# A helical minibinder on an NADH dehydrogenase-like protein

The starting design is a 74-residue minibinder that lays two helices against a putative NADH dehydrogenase-like protein from Candidatus Promineifilum, possibly a single domain of it. All structures and binding effects here are computed estimates that experiments would have to confirm.

Target sequence: MNGPNYLERAETILAQWLGELTRPQANRINVAIEAADLLPAIHALVDARWGYLAAITGLDPGEATGALWVLYHFAEGAAVVTLQVTVPREQPVVPTIRDLIPLAGIYEQELGEVLGVGISGAPVGGRLFLPDDWPDDVYPLRKEFQPA

Starting binder: GSSGGLSAKELMKMLEEGHAIRMQFIEDKMQIFKDKGVATDKMVEIFQELQKENEMIYEQQMEAARKREEEENQ

Predicted complex (target, then binder):
């Protein structure tokens, strides 16, 4: 059983940054991480060679919260570790991780386009996902969005 | 030496499971955009390219694991 217990290893790697931890499934943990701790935490996972970045997901939990959530999903075998960052809805910004994980750039661009989260330290680019004539400041994954 | 406690067969199973999880994340993202009525041809193409990149990485990992299995069987 030692080799497949990836989640215990991930918890050890992330021990100094653990905030609220939940276990939505047997092979999944969700760990709340402060935005300022995101780069150090991901750097630790990369240095330990724990898994791969599977996705970056942006979620809008509702305007009443004053927040948006950004979820960094790492997978190793069947195990998933999700780092959850909460950002203020009015100035939602996370640091780029693309110097550590180049593939993240595609997901970061998606996040900015569809949820309006700024990516500090990333180059400013044109649209990759939404059509060129999409209205500025309209984010389809925000709760207030109403398709035409 | 540095096997880390996984046989080549166990490594291949874990690579397959990890690959399935990464592909499922991309499928789930596409479904969210479809459900909100905002999936575009451009968006689908980008997610398909991400799937192709993940498939290429998976095939490289599996090739290395198969070579390791051949060495273990000699």
């Amino acid at each position: 059983m030692n080799g497949p217990n990836y989640l215990e290893r991930a918890e050890t790697i992330l021990a100094q940054w653990l905030g609220e931890l939940t276990r939505p499934q047997a092979n999944r943990i969700n760990v709340a991480i402060e935005a300022a701790d995101l780069l150090p935490a991901i750097h630790a996972l990369v240095d330990a060679r724990w898994g791969y970045l599977a996705a970056i997901t942006g979620l809008d939990p509702g305007e009443a919260t004053g927040a948006l959530w950004v979820l960094y999903h790492f997978a190793e075998g069947a195990a998933v570790v999700t780092l959850q960052v909460t950002v203020p809805r009015e100035q939602p910004v996370v640091p780029t991780i693309r110097d550590l994980i180049p593939l993240a750039g595609i997901y970061e661009q998606e996040l900015g386009e569809v949820l309006g989260v700024g990516i500090s330290g990333a180059p400013v680019g044109g649209r990759l996902f939404l059509p060129d004539d999409w209205p500025d400041d309209v984010y389809p994954l925000r709760k207030e969005f109403q398709p035409a | 030496g540095s096997s880390g406690g996984l046989s080549a067969k166990e490594l291949m199973k874990m690579l397959e499971e990890g690959h399935a999880i990464r592909m499922q994340f991309i499928e789930d993202k596409m479904q969210i955009f479809k459900d909100k009525g905002v999936a575009t041809d451009k968006m689908v193409e980008i997610f398909q390219e991400l799937q192709k990149e993940n498939e290429m990485i998976y095939e490289q990992q599996m090739e290395a694991a198969r070579k390791r299995e051949e060495e273990e069987n000699q």

The binder's first helix crosses the target's strands, with F25 against target A54, A55 and H73. Binder K29 forms a salt bridge with target E110 and a hydrogen bond to the backbone of I56. The connecting loop and second helix lie along a target loop that includes L128, F129 and D132, and reach the target helix bearing I106 and Y107.

Each round makes substitutions in the reference, the best design so far.

## The two helices and their connecting loop

Binder I46, in the second helix, rests against target L128 and F129. What does I46->T do to predicted binding? It becomes much stronger, and this design becomes the reference. Threonine keeps the contact with F129 and adds a hydrogen bond to the backbone of L128. Like isoleucine it is branched, but its hydroxyl can satisfy an exposed backbone group, which probably explains the gain.

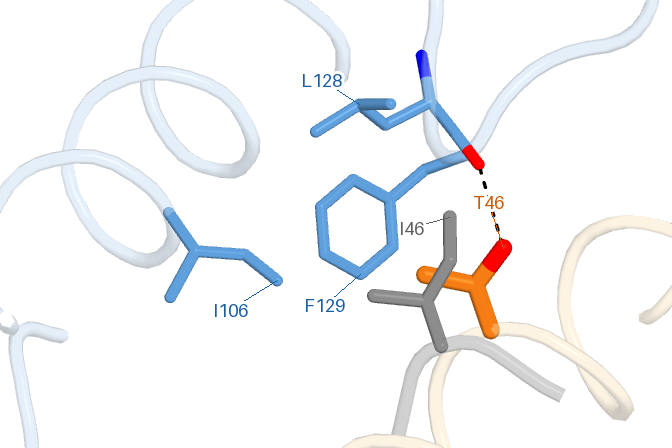
I46->T near target I106, L128 and F129, with the old side chain gray, the new one orange and target residues blue. Each close-up shows one of several predicted models, with close polar atoms joined by dashes; some don't hold up in repeat predictions, and the text doesn't count them.

Binder L6 only grazes target P4 and Y6, while F33 lies against target V114 and L141. Do L6->I and F33->H together hurt binding? No, predicted binding is essentially unchanged, and the reference stays. I6 has no steady partner, and H33 meets the same two residues as phenylalanine did. A more polar ring seems able to cover this patch.

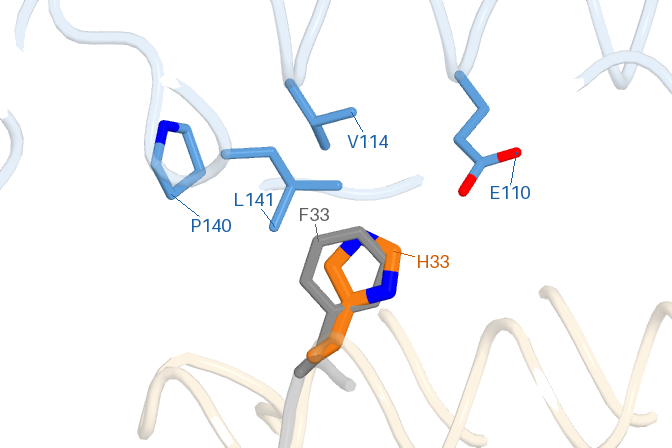
F33->H beside target E110, V114, P140 and L141.

Binder K29 engages target E110 and the I56 backbone, one helical turn from F33 and its partners V114 and L141. Should K29->R with F33->A count as a gain-of-binding variant? No, it is predicted to lose a great deal of binding and is dropped. Arginine keeps the salt bridge but loses the backbone hydrogen bond, and alanine makes no lasting contact. Either loss could be responsible, since neither substitution is tested alone.

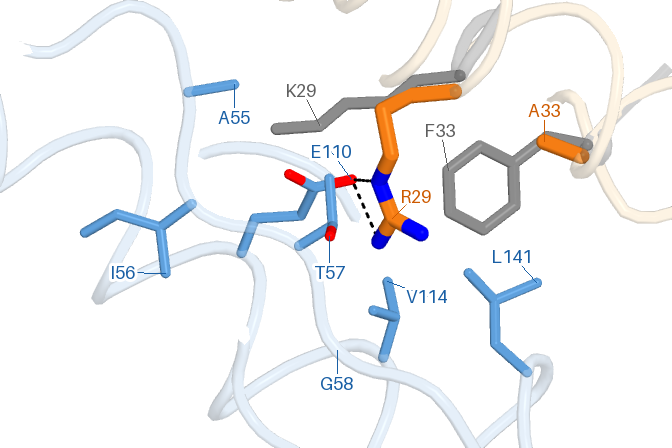
K29->R and F33->A with target I56, E110, V114 and L141.

Binder K42 hydrogen-bonds to the backbone of target R127 and L130, lies along L128 and L130, and forms a salt bridge with D132. Does K42->N compromise recognition of the target? Yes, severely in the prediction, so lysine stays. Asparagine offers a hydrogen bond to the L128 backbone in place of that network. It probably lacks both the reach and the positive charge this loop calls for.

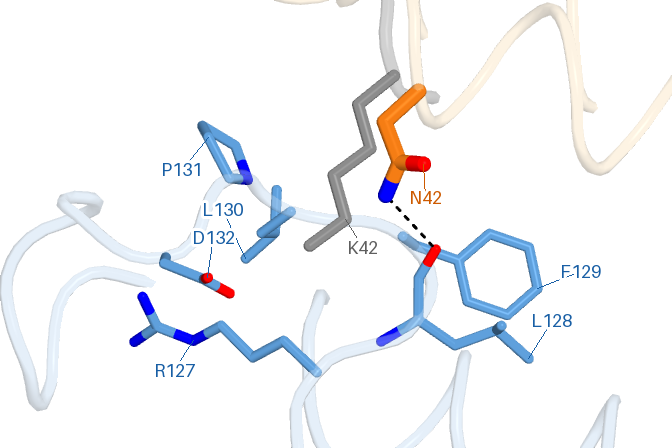
K42->N beside the target loop from R127 to D132.

Binder T40, in the connecting loop, touches target P131. What consequence does T40->D have? Modelled binding becomes weaker, and the substitution is discarded. Aspartate still touches P131, so the contacts do not explain the loss. One possibility is that a negative charge is unwelcome so near target D132.

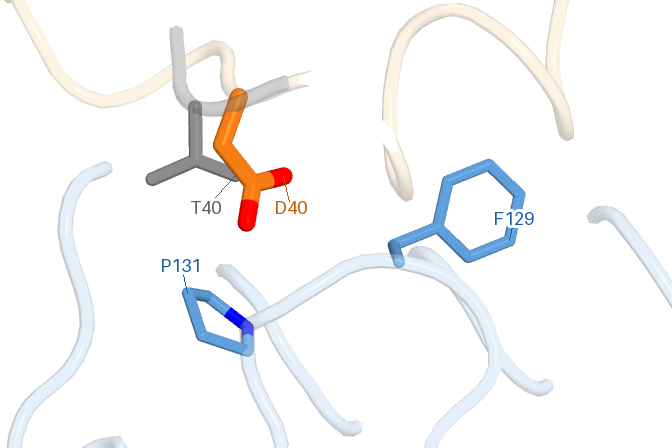
T40->D near target F129 and P131.

## The amino-terminal tail and first helix

Binder L6 brushes target P4 and Y6. Does L6->I on its own hurt binding? No, computed binding is about the same, and the reference is retained. Isoleucine makes no steady contact, suggesting that this position contributes little. The result also supports reading F33->H as a tolerated change in the earlier pair.

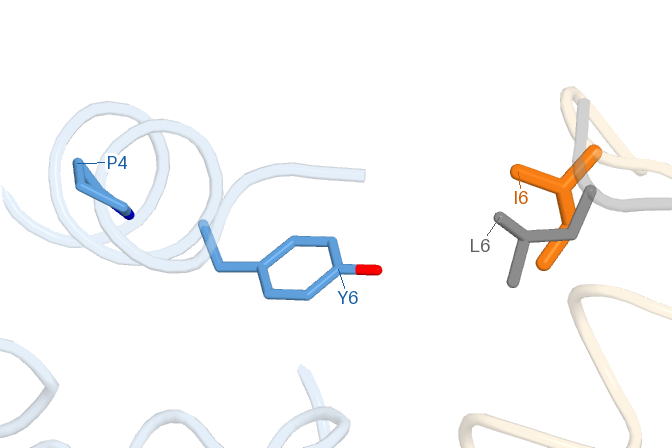
L6->I near target P4 and Y6.

Binder S2 has no stable contact with the target, and binder M14 lies against target G77. Is S2->M with M14->H a gain-of-binding variant? Yes, it gains predicted binding, and both substitutions enter the reference. Binder M2 settles against target Y6, R9, W50 and E76, with a backbone hydrogen bond to E76. Binder H14 keeps G77 and adds packing and hydrogen bonds with Y6 and E76. The long, flexible methionine and the polar ring plausibly suit this mix of aromatic and charged residues, though their shares of the gain cannot be separated.

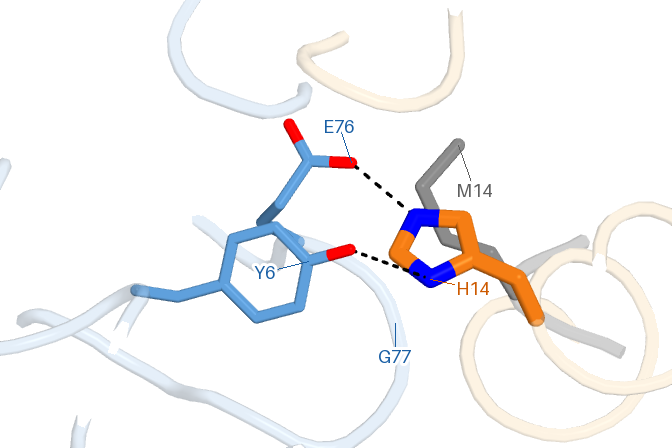
M14->H with target Y6, E76 and G77.

Next door, binder K13 makes no steady contact with the target. Does K13->Y compromise recognition? Yes, predicted recognition suffers badly, and tyrosine is not kept. It reaches target M1, but binder M2 loses target Y6 and R9, and H14 loses its hydrogen bond to E76. The bulky ring may win its contact at the cost of disturbing more useful ones nearby.

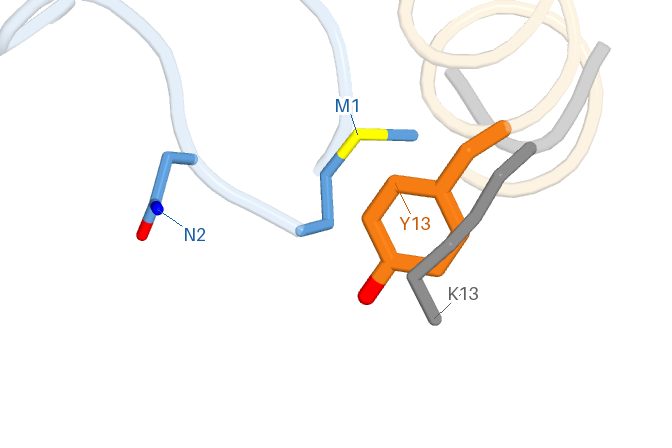
K13->Y near target M1 and N2.

## Hydrophobic patches and their edges

Binder V38 nestles against target W134, P140 and F145, and binder M43 against target F129. How do V38->I and M43->I together affect binding? The prediction shows essentially no change, so the reference stands. I38 keeps P140 and F145 but loses W134, while I43 still meets F129. These hydrophobic exchanges appear to be tolerated, although opposing effects could cancel.

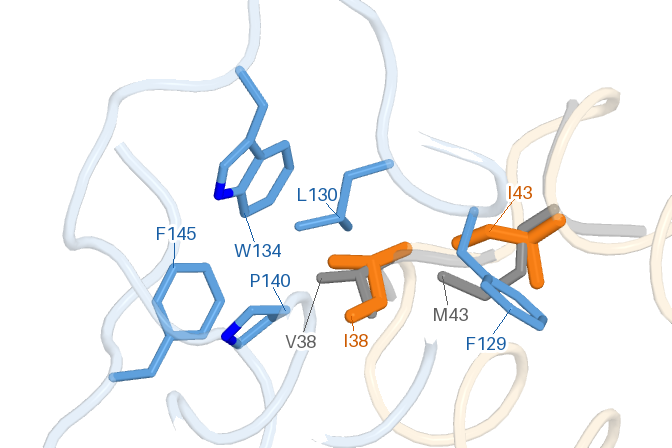
V38->I and M43->I with target F129, W134, P140 and F145.

Binder L50, in the second helix, leans on target I106. Does L50->F hurt binding? Yes, the computed loss is large, and leucine remains. Phenylalanine touches more of the target, meeting L103, I106 and Y107, yet contacts shift along the first helix, where binder R22 loses target A54 and gains Y52. The rigid ring may be too large to fit without moving the binder. More contacts need not mean a better fit.

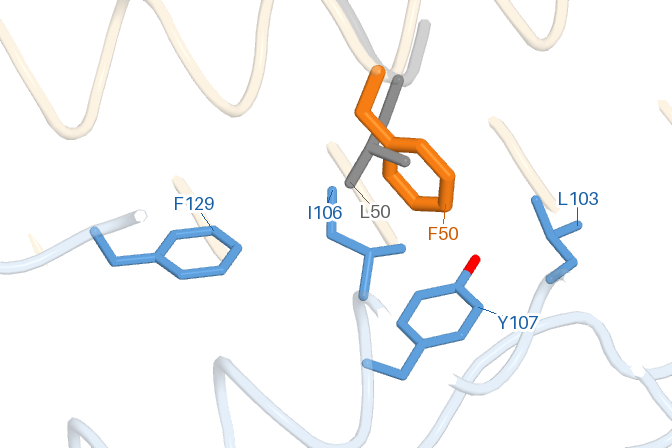
L50->F against target L103, I106, Y107 and F129.

Binder E17 lies over target G77 and A78. Should E17->L be considered a gain-of-binding variant? No, it loses predicted binding and is set aside. Leucine retains G77 and trades A78 for target M1. The contacts give no clear cause, but a polar side chain may suit this edge of the interface better than a greasy one.

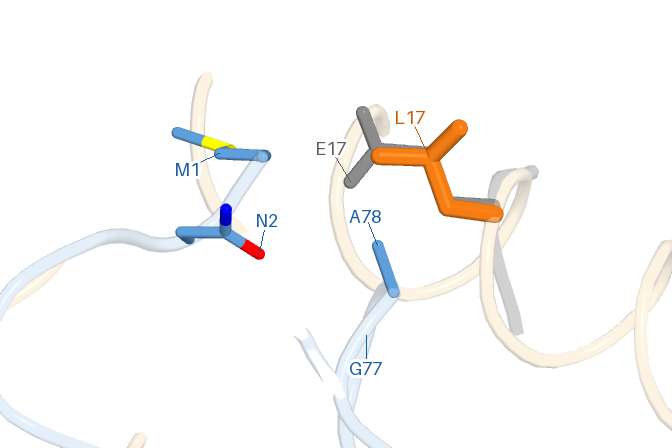
E17->L near target M1, N2, G77 and A78.

Binder I32 makes only glancing contact with target L141. Does I32->R compromise recognition? No, modelled recognition is about the same, and the reference does not change. Arginine lies against L141 and hydrogen-bonds to the backbone of target G58. At such a peripheral position, the new bond may only repay the cost of shedding water and fixing a flexible side chain.

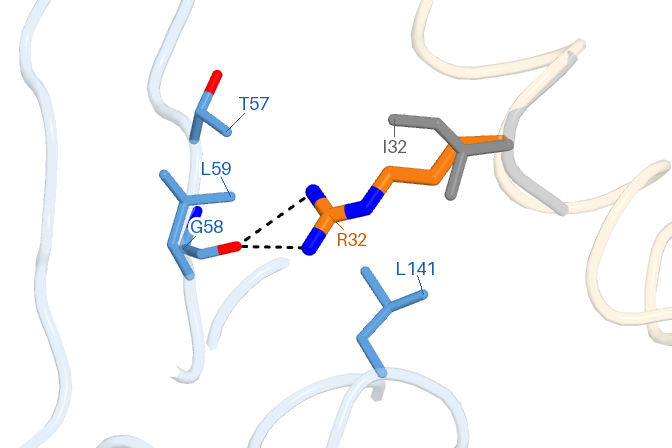
I32->R with target T57, G58, L59 and L141.

Binder M43 rests on target F129. What consequence does M43->A have for binding? Predicted binding becomes stronger, and this design is the new reference. Alanine still touches F129. Elsewhere, binder K29, I32 and F33 gain contacts with target Y107, L141 and E110 respectively, while a few others lapse, including the hydrogen bond from binder H14 to target Y6. A small, helix-favoring residue may let the binder settle more comfortably around F129, a benefit that the bulkier isoleucine would not offer.

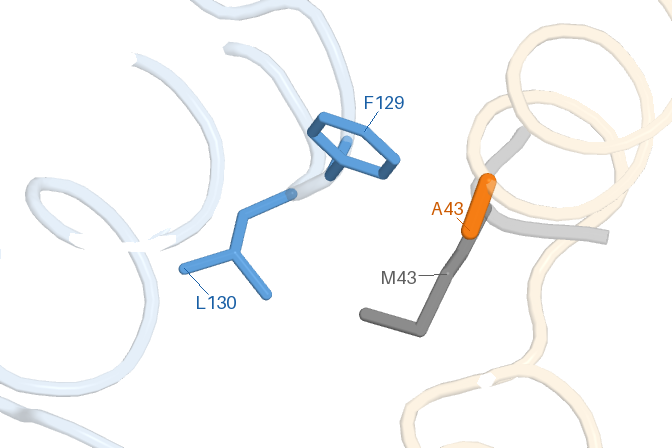
M43->A beside target F129 and L130.

## The binder's tip and the face over the strands

Binder G1 skims target R49, G51, Y52 and E76. Does G1->S hurt binding? No, computed binding is essentially unchanged, and glycine stays. Serine finds no steady partner, as might be expected at a mobile chain end.

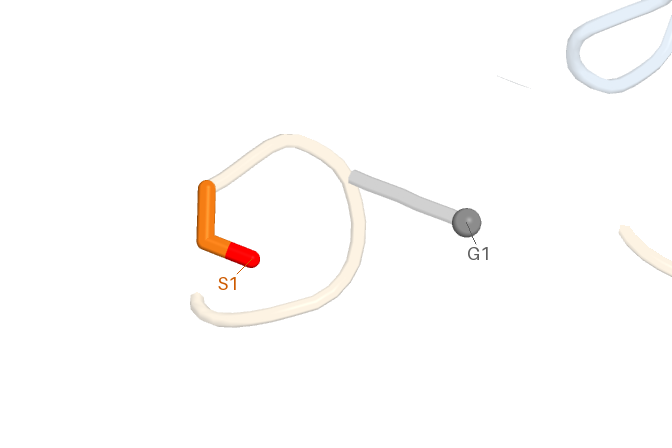
G1->S, with the old binder laid onto the new pose and no target residue close enough to be drawn.

Binder K13 still has no regular partner on the target. Is K13->L a gain-of-binding variant? No, it is predicted to be neutral and is not carried forward. Leucine makes no steady contact either. Lysine's charge thus seems dispensable, which points to tyrosine's size or shape as the earlier problem.

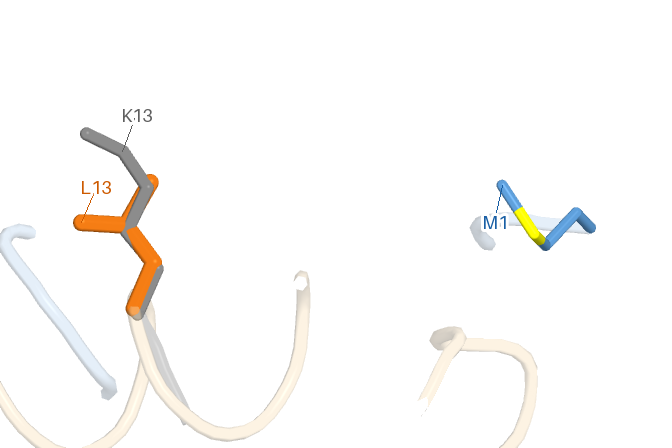
K13->L near target M1.

Binder F25 covers target A54, A55 and H73. Does F25->T compromise recognition? Yes, predicted recognition is poorer, so phenylalanine is retained. Threonine reaches only A55, and farther away binder H14 loses its hold on target E76. The two small alanines probably leave a shallow surface that a broad ring fills and threonine cannot.

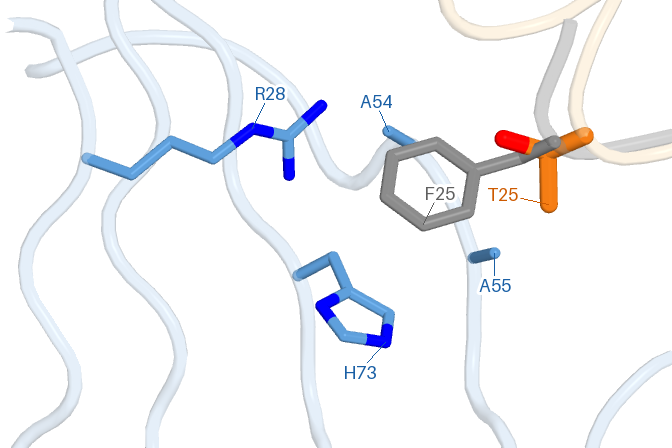
F25->T over target R28, A54, A55 and H73.

## What this target wants from a binder

The best design carries S2->M, M14->H, M43->A and I46->T. It is predicted to bind far better than the starting design, with a confidently modelled interface.

Final binder: GMSGGLSAKELMKHLEEGHAIRMQFIEDKMQIFKDKGVATDKAVETFQELQKENEMIYEQQMEAARKREEEENQ

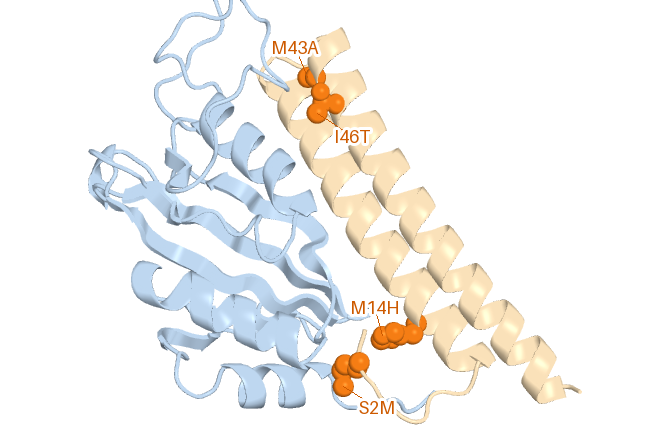
The whole final complex, with the target pale blue, the binder pale orange and the side chains that differ from the start as orange spheres.

Along the target's R127 to D132 loop, the predictions favor side chains that bond to its backbone: a long, positive lysine at binder position 42, which also pairs with D132, and a threonine at 46. Target F129 is best met by a small residue at binder position 43, with F47 alongside.

Across the middle of the interface, they favor an aromatic ring at binder position 25 over target A54, A55 and H73, and leucine at 50 against target I106. They also support keeping binder K29, which links target E110 and the I56 backbone, together with a ring at 33 beside target V114. Around target Y6 and E76, they favor binder M2 and H14 as a pair.

Binder positions 1, 6 and 32 show little preference among the residues tried. The predictions argue against bulky aromatics at 13 and 50, a negative charge at 40, leucine in place of glutamate at 17, and shortening the side chains at 25 or 42.